The target was a protein containing an acetyltransferase domain. The nanobody bound, in the models, to a site made of several beta strands and their adjoining loops, where aromatic and aliphatic side chains lay among charged ones.

Target sequence: MKEEFIYHKADDHTSIMTSNGEGICHVAIDKIEKSCAYIYDVSVEEKHRRKGYGNKLIEEAENVARNLGANVVSLLAEKDKFTVDWYKRKGYKPLFSDEKYITLYKNI

Starting nanobody: QVQLQESGGGLVQAGGSLRLSCAVSGITISTSYMYWYRQAPGKQRELVAIIVGIGTTKYADSAKGRFTISRDNTKNTVYLQMDNLKPEDTAVYYCNAQYVLSQYWGQGTQVTVSS

Folding the sequences together gives this model.
């Protein structure tokens, strides 16, 4: 069985990294509203984005959140058309925004 | 009940520094998206800084290099250190929290920078 992801559990979050080290994000479940999880700092190396690592990383973050008991995830993204459209294609909906950043959510 | 209470504003001369505080109750800041916004008279409210649950910070261009957002999870308090203040930084500064799928605002604290 090939491992696709490496996990590091800290006190307040779980880090998810692709086995090649090129993609990373962090997942935290809310300490009070445990049906809600947050995905932080999604990052994929530029040279690997066209290989679908971003899609796989987000899907695994959603799986981790679901396994922790969440049924909704939220994340903060830069408010540019490419990034927002990418999250929308993944089923994310806009929540709040300002001139530079947008919060998006998805029912999982 | 969620409450955000800003403090630390005041009158300062250009070049000076202030540290704003936002004391939060009713929610935990360690997993919230915490923001500072500001609004000068006659202008739209604008982003100043963000800190997210794992500690990542983001800044508006006008704040980069001069302002620092931070937090103390044990005091459930968010801070904005403002250095090298300029008259154009004069505004009411608001703390904002996005928690779960809602957002909450403080009442604001006035910062006035004189030349």
């Amino acid at each position: 069985m090939k491992e696709e992801f490496i996990y590091h559990k800290a006190d307040d979050h779980t880090s998810i990294m692709t086995s090649n080290g090129e993609g990373i994000c962090h997942v935290a479940i809310d300490k009070i509203e445990k049906s809600c999880a947050y995905i932080y700092d999604v990052s994929v190396e530029e040279k690997h984005r066209r290989k679908g690592y971003g899609n796989k990383l987000i899907e695994e973050a959603e799986n981790v959140a679901r396994n922790l008991g969440a049924n909704v995830v939220s994340l903060l993204a830069e408010k540019d058309k490419f990034t927002v459209d990418w999250y929308k294609r993944k089923g994310y909906k806009p929540l709040f925004s300002d001139e530079k950043y947008i919060t998006l959510y998805k029912n999982i | 009940q969620v409450q955000l209470q800003e403090s630390g504003g005041g009158l300062v001369q250009a070049g000076g520094s202030l540290r704003l505080s936002c004391a939060v109750s009713g929610i935990t800041i360690s997993t919230s998206y915490m923001y500072w916004y500001r609004q000068a008279p006659g202008k739209q409210r604008e982003l100043v800084a963000i800190i997210v649950g794992i500690g990542t910070t983001k800044y508006a261009d006008s704040a980069k290099g001069r302002f620092t957002i931070s937090r103390d999870n044990t005091k459930n308090t968010v801070y904005l250190q403002m250095d090298n203040l300029k008259p154009e930084d004069t505004a009411v500064y608001y703390c904002n929290a996005q928690y779960v799928l809602s957002q909450y605002w403080g009442q604001g604290t006035q910062v006035t920078v004189s030349s």

All structures and outcomes here came from computational prediction, and none was tested experimentally. Residues are numbered sequentially along each chain, not by an antibody scheme. Each candidate was built on the baseline, the best design up to that point, and compared with it.

The first candidate combined Y33F in CDR1 with Y99R in CDR3, and predicted affinity increased. Binder Y33 had sat among target Y38, Y40, L75, L76 and T103, hydrogen bonding to the backbone of S74 and L75. Phenylalanine gave up those bonds but kept the ring contacts. At position 99, a hydrogen bond to target D30 became a salt bridge. A nonpolar ring in a largely hydrophobic patch and a positive charge beside an aspartate both made chemical sense, though their contributions could not be separated here. Both swaps entered the baseline.

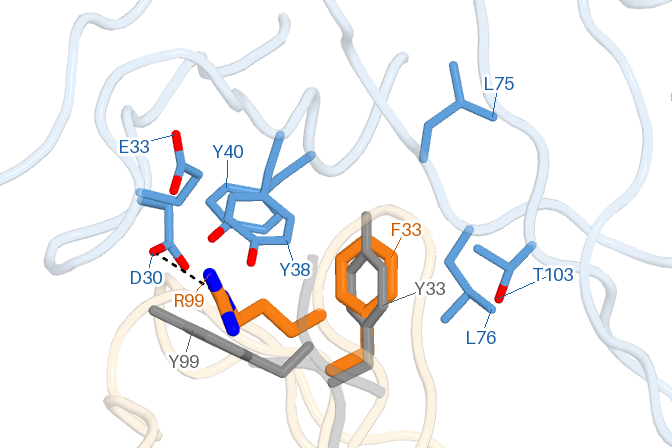
Y33F and Y99R beside target D30, Y38, Y40, L75 and L76, with old side chains gray, new ones orange and target residues blue. Dashes in these pictures mark polar contacts in a single prediction; some don't hold up in repeat predictions, and the text doesn't count them.

With F33G and Q103K, predicted affinity decreased sharply, and the model could no longer place the nanobody reliably. Glycine removed the ring that had filled the patch around target Y38 and L76, while lysine put a charge where the CDR3 glutamine had rested against target F96. Either could have been costly.

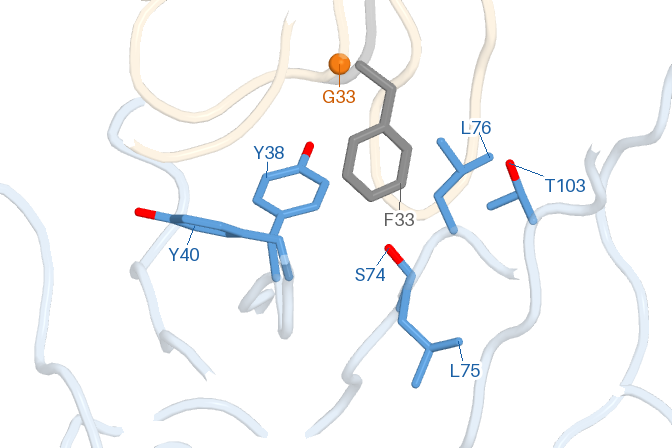
F33G with target Y38, Y40, S74, L75, L76 and T103.

Pairing T28I in CDR1 with I50V in CDR2 decreased predicted affinity. Binder I28 kept the threonine's contact with target K31 and added I32. The shorter V50 still reached target L76 but not Y101, and binder K58 lost touch with L76. Thinner packing on the CDR2 side may have outweighed the gain in CDR1.

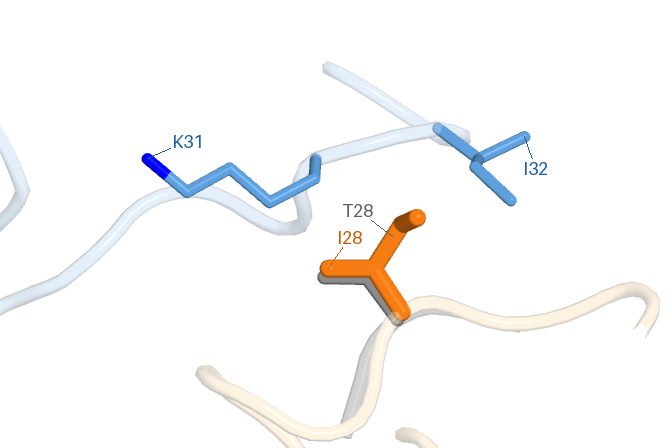
T28I beside target K31 and I32.

G26F with Q103S brought a large decrease in predicted affinity. Position 26, in CDR1, only grazed target I32 before and after. Serine at 103 lost the contact with target F96, and nearby, binder Q98 lost its hydrogen bond to target T103 and binder L101 left L95. Framework Y35 and Y37 now met F96, but the disturbance to CDR3 looked the likelier cause of the decrease.

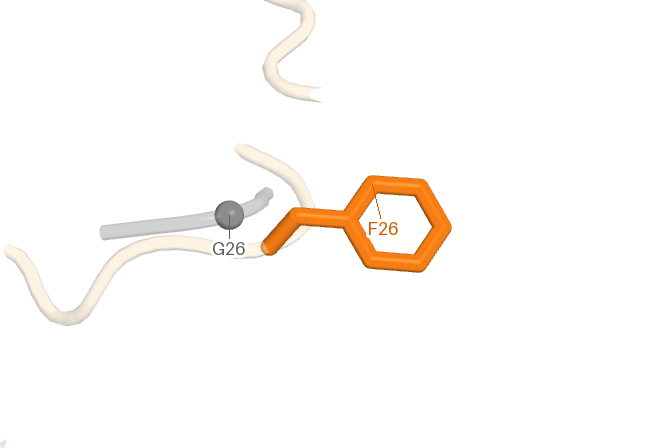
G26F, with no target residue close enough to be drawn.

V100Y, a lone swap in CDR3, decreased predicted affinity. Valine had nestled against target C36, Y38 and V72. Tyrosine kept C36 and V72 and reached E33, but traded the packing against Y38 for a backbone hydrogen bond. The ring was perhaps too bulky for a spot suited to an aliphatic side chain.

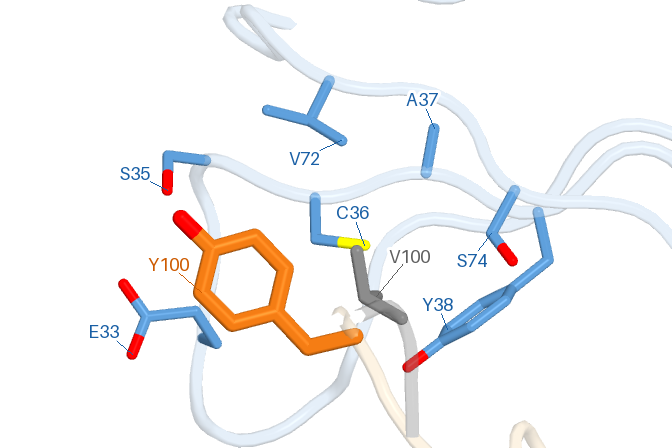
V100Y among target E33, C36, Y38 and V72.

Predicted affinity increased with S32A in CDR1. Serine and alanine alike only skimmed target Y38 and Y40, and the contact gained lay elsewhere, between binder I54 and target D41. The contacts did not really explain the gain, though dropping the hydroxyl may have helped the loop settle. A32 joined the baseline.

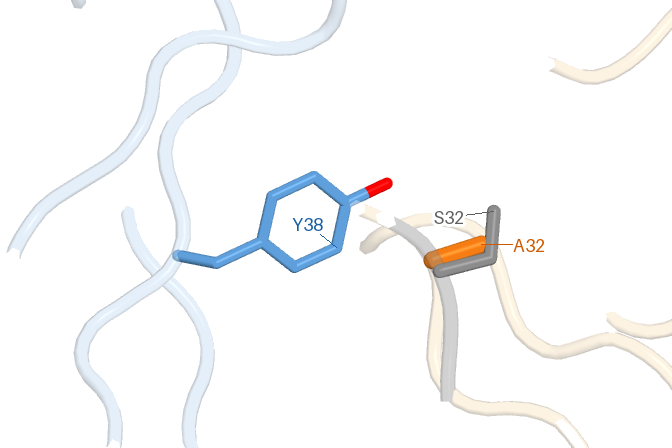
S32A near target Y38.

The CDR1 swaps T28H and S30H together decreased predicted affinity steeply. Binder H28 added target I32 to the existing K31 contact, and H30 lay against target D12 and K31, where serine had hardly engaged anything. Binder I54, meanwhile, lost target D41. The extra contact did not pay, possibly because the larger side chains changed how the loop sat.

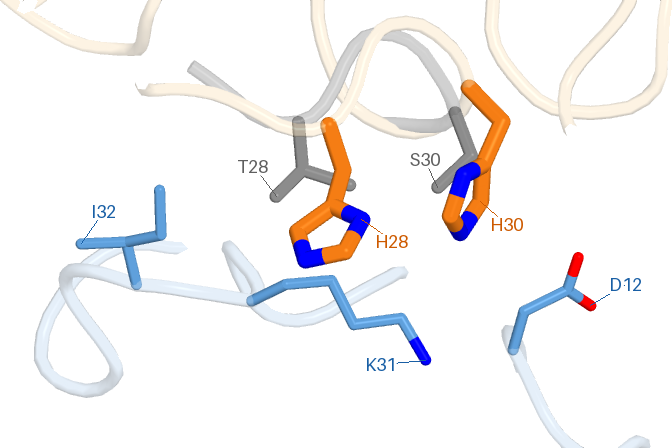
S30H and T28H with target D12, K31 and I32.

I54L in CDR2 left predicted affinity essentially unchanged. Isoleucine had touched target H13, H26, Y40 and D41, whereas leucine kept only the histidines, and binder V52 also slipped off Y40. Covering the histidines seemed to be enough at this position. The baseline kept isoleucine.

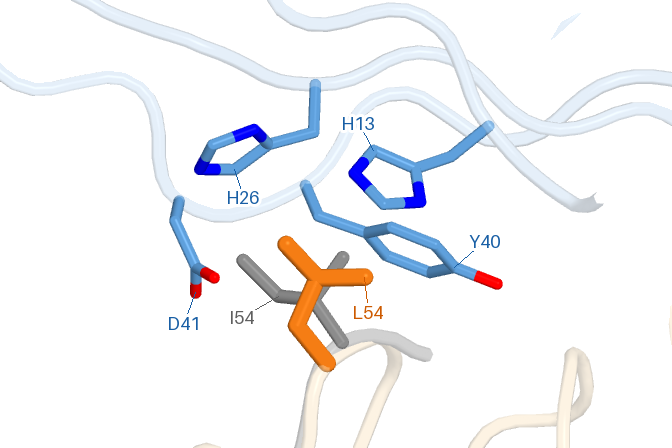
I54L among target H13, H26, Y40 and D41.

T56S in CDR2 and L101F in CDR3 made no appreciable difference to predicted affinity. Serine preserved the hydrogen bond to target D41 but lost the threonine's packing there. Phenylalanine held the leucine's contacts with target L95 and Y105 and extended to V72. Each swap kept the basic chemistry of its position, so both may have been tolerated, or their effects may have cancelled. Neither was retained.

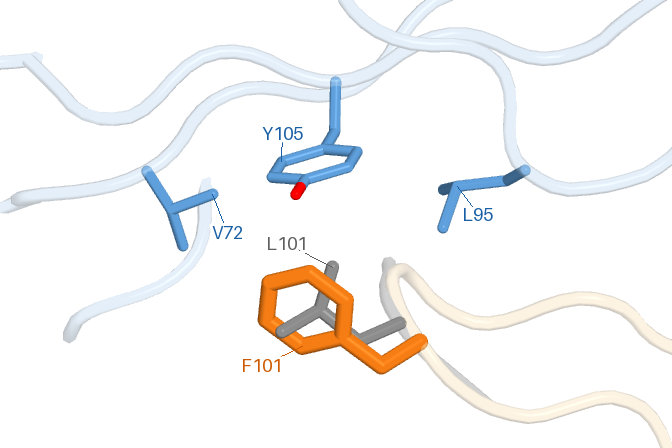
L101F with target V72, L95 and Y105.

For S30F with I50L, the decrease in predicted affinity was large. Binder F30 reached target D12, setting a nonpolar ring against a carboxylate, while L50 met target L76 and Y101 just as isoleucine had. Binder T31 lost target K31, and binder I54 lost Y40 and D41. As with histidine, bulk at position 30 may have unsettled the neighbouring loops, although the changed branching at 50 could also have mattered.

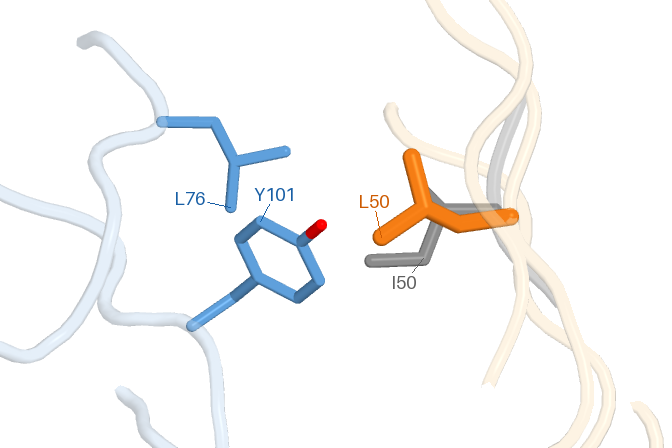
I50L against target L76 and Y101.

T31V in CDR1 and G53N in CDR2 also decreased predicted affinity greatly. Binder T31 had touched target K31 and Y38 and made a backbone hydrogen bond to Y40, and valine kept only K31. Asparagine at 53 remained on the fringe of target Y38 and Y40. Binder F33 also withdrew from target L75 and T103, suggesting that one or both swaps had shifted the ring within its patch.

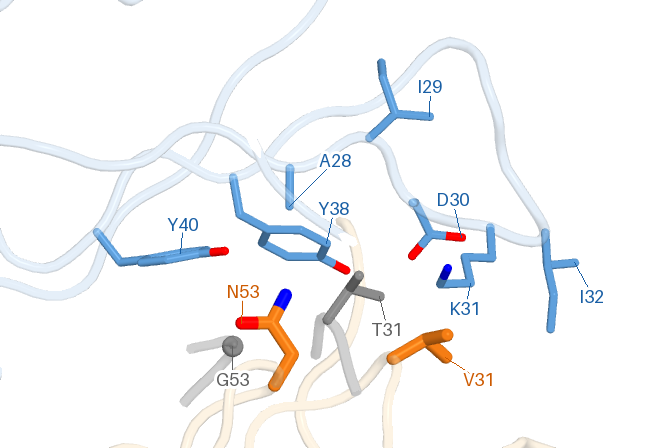
T31V and G53N near target D30, K31, Y38 and Y40.

L101D alone was enough for a large decrease in predicted affinity. Leucine had lain across target L95 and Y105, but aspartate reached only Y105, and framework L47 lost its backbone hydrogen bond to target E99. A carboxylate is costly to strip of water against a nonpolar surface, which would explain why it fared badly where leucine and phenylalanine had fitted.

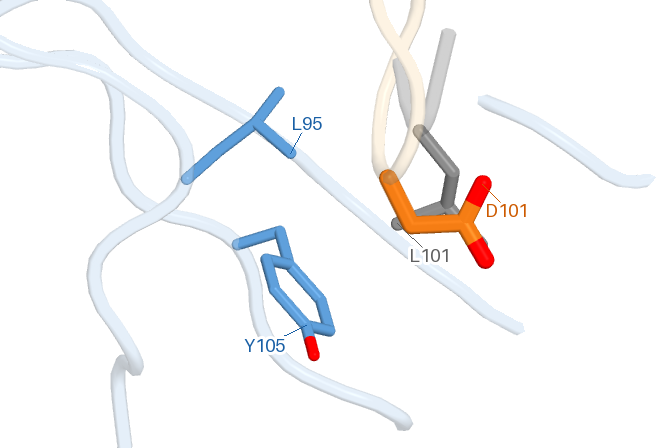
L101D beside target L95 and Y105.

When T28V was combined with G53I, predicted affinity decreased heavily and no dependable binding arrangement emerged. Binder T28 had touched target K31, while G53 had only brushed Y40. Valine is close to threonine in size, so suspicion fell more on the loss of glycine, which can adopt backbone angles that isoleucine strongly disfavors.

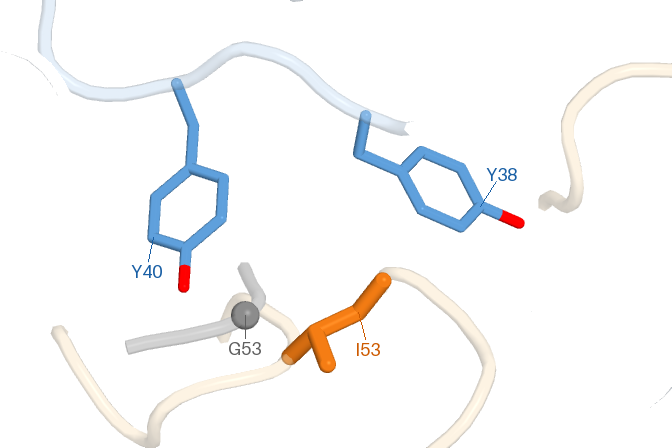
G53I near target Y38 and Y40.

I54Y with V100L produced a marked decrease in predicted affinity. Tyrosine hydrogen bonded to target H13 and kept H26 and Y40 but lost D41, while binder V52 came away from target Y40 and binder T56 lost its packing against D41. Leucine at 100 retained target C36 and gave up Y38 and V72. Both CDR2 and CDR3 appeared less well seated.

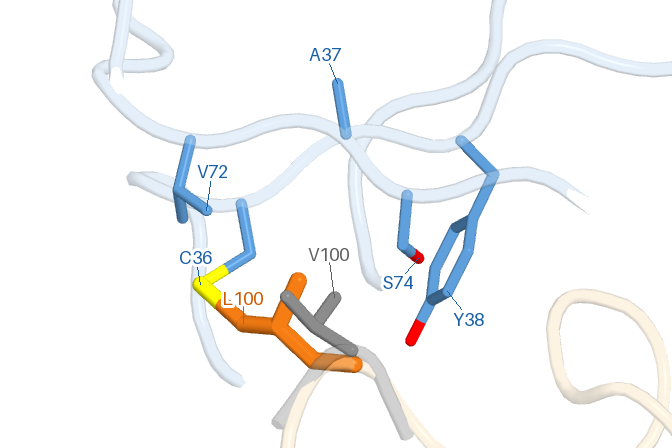
V100L with target C36, Y38 and V72.

I54M with the same V100L held predicted affinity about level, and the baseline stood. Methionine covered target H13, H26 and Y40, losing D41. This time binder L100 touched target D30, E33 and C36 and made a backbone hydrogen bond to Y38. Since the two candidates differed only at position 54, tyrosine was the poorer choice there in this setting, probably because a rigid ring adapted less readily than an aliphatic chain.

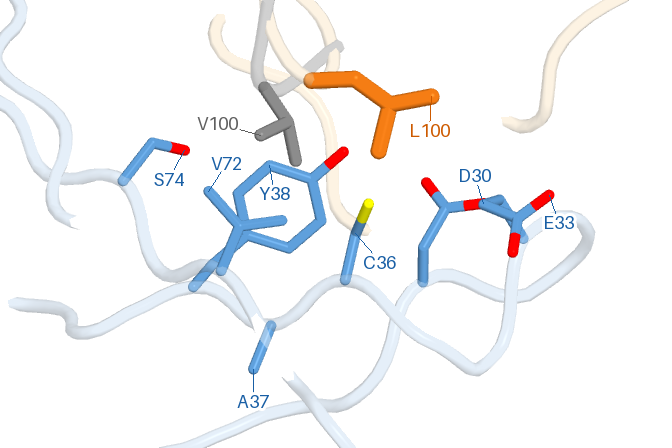
V100L among target D30, E33, C36 and Y38.

Predicted affinity stayed much the same after S102Y in CDR3. Neither serine nor tyrosine did more than skirt target F96, so the added ring found no real partner, and it was not kept.

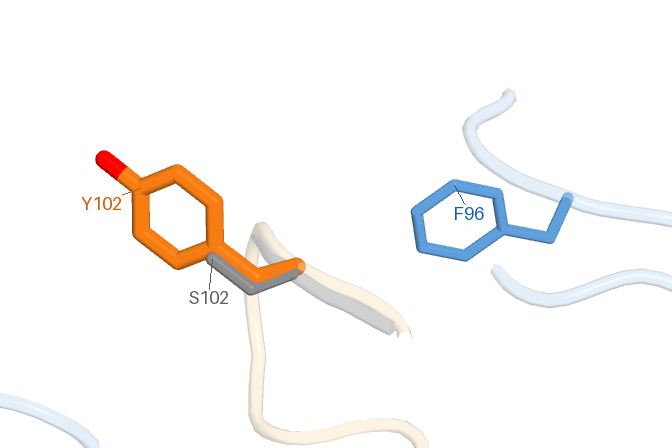
S102Y near target F96.

G26Y in CDR1 with V52Y in CDR2 increased predicted affinity. Position 26 stayed on the margin of target I32. At 52, valine had touched only target Y40, whereas tyrosine spanned Y40, D41 and L76 and hydrogen bonded to D41. It took over contacts from its neighbours, as binder I54 left Y40 and D41 and binder K58 left L76. Binder V100 also gained target D30 and a backbone hydrogen bond to Y38. A ring for the hydrophobic surface and a hydroxyl for the aspartate made Y52 the more plausible source of the gain, though it was not tested alone. Both swaps were carried forward.

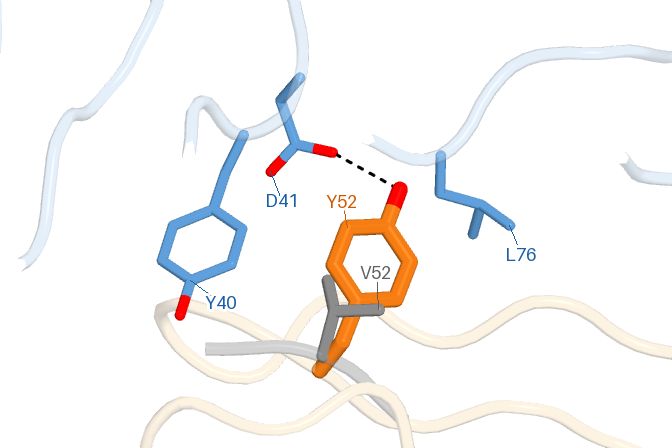
V52Y with target Y40, D41 and L76.

Restoring two original residues, through F33Y and Y52V, decreased predicted affinity. Binder Y33 kept the ring contacts and regained a hydrogen bond to the backbone of target S74. Binder V52 fell back to target Y40 alone, losing L76 and the bond to D41, and binder I54 and K58 resumed their former contacts. This supported F33 and Y52 as a pair, without showing which mattered more.

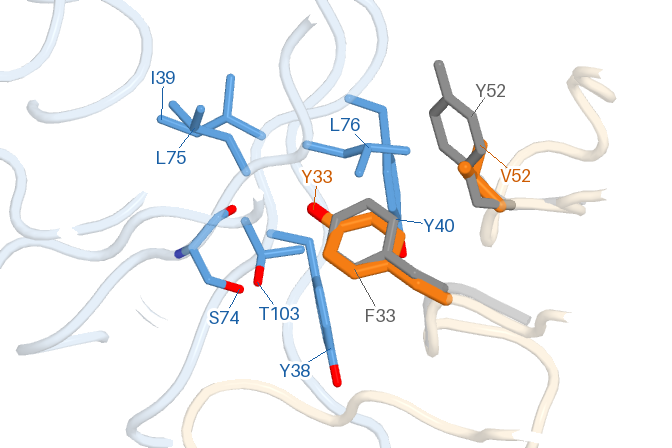
F33Y and Y52V among target Y38, Y40, S74, L75 and L76.

G53E with L101F caused a severe decrease in predicted affinity, leaving the model unsure where the nanobody sat. Binder L101 had rested on target L95 and Y105, and phenylalanine had been accommodated there earlier. That pointed to position 53, at the edge of target Y40, where glutamate brought both bulk and charge. Every candidate that replaced this glycine fared badly, though each also carried another swap.

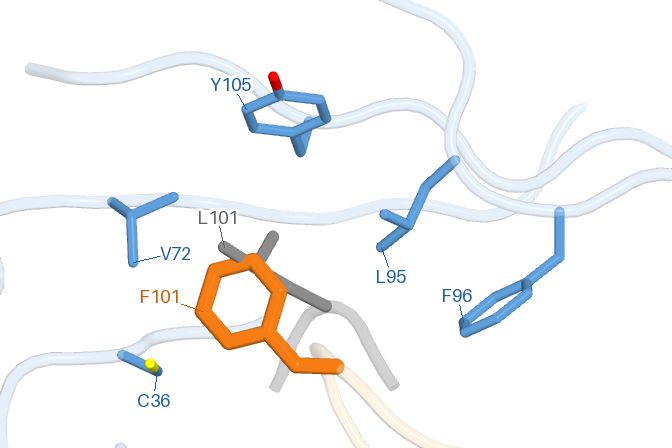
L101F with target V72, L95, F96 and Y105.

The best design overall carried G26Y, S32A, Y33F, V52Y and Y99R. Its predicted affinity was far above that of the starting nanobody, and its interface was modelled with confidence.

Final nanobody: QVQLQESGGGLVQAGGSLRLSCAVSYITISTAFMYWYRQAPGKQRELVAIIYGIGTTKYADSAKGRFTISRDNTKNTVYLQMDNLKPEDTAVYYCNAQRVLSQYWGQGTQVTVSS

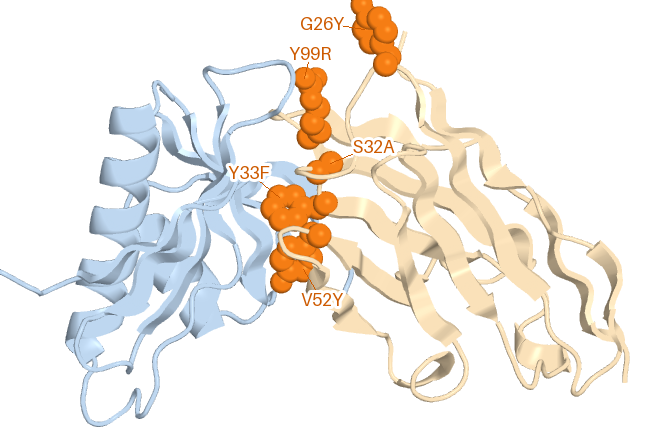
The final complex, with the target pale blue, the binder pale orange and side chains that differ from the start as orange spheres.

For this target, the predictions favored aromatic rings at the heart of the interface: phenylalanine at binder 33 against target Y38, Y40, L75, L76 and T103, and tyrosine at binder 52 linking Y40 and L76 to D41. Hydrophobic side chains surrounded them, with binder I50 on target L76 and Y101, an aliphatic residue at binder 54 over H13 and H26, valine at binder 100 by C36, and leucine or perhaps phenylalanine at binder 101 on L95 and Y105. Alanine was preferred to serine at binder 32. The target's aspartates had polar partners, with binder R99 at D30, a hydroxyl from binder 56 at D41, and framework Y37 at D98. Binder T31, Q98 and Q103 also held contacts that looked worth preserving.

The predictions argued most directly against aspartate at binder 101 and tyrosine at 54 or 100. On the less certain evidence of paired swaps, they also favored keeping the ring at 33 and the glycine at 53, leaving T28, T31, I50 and Q103 alone, and avoiding bulk at 30.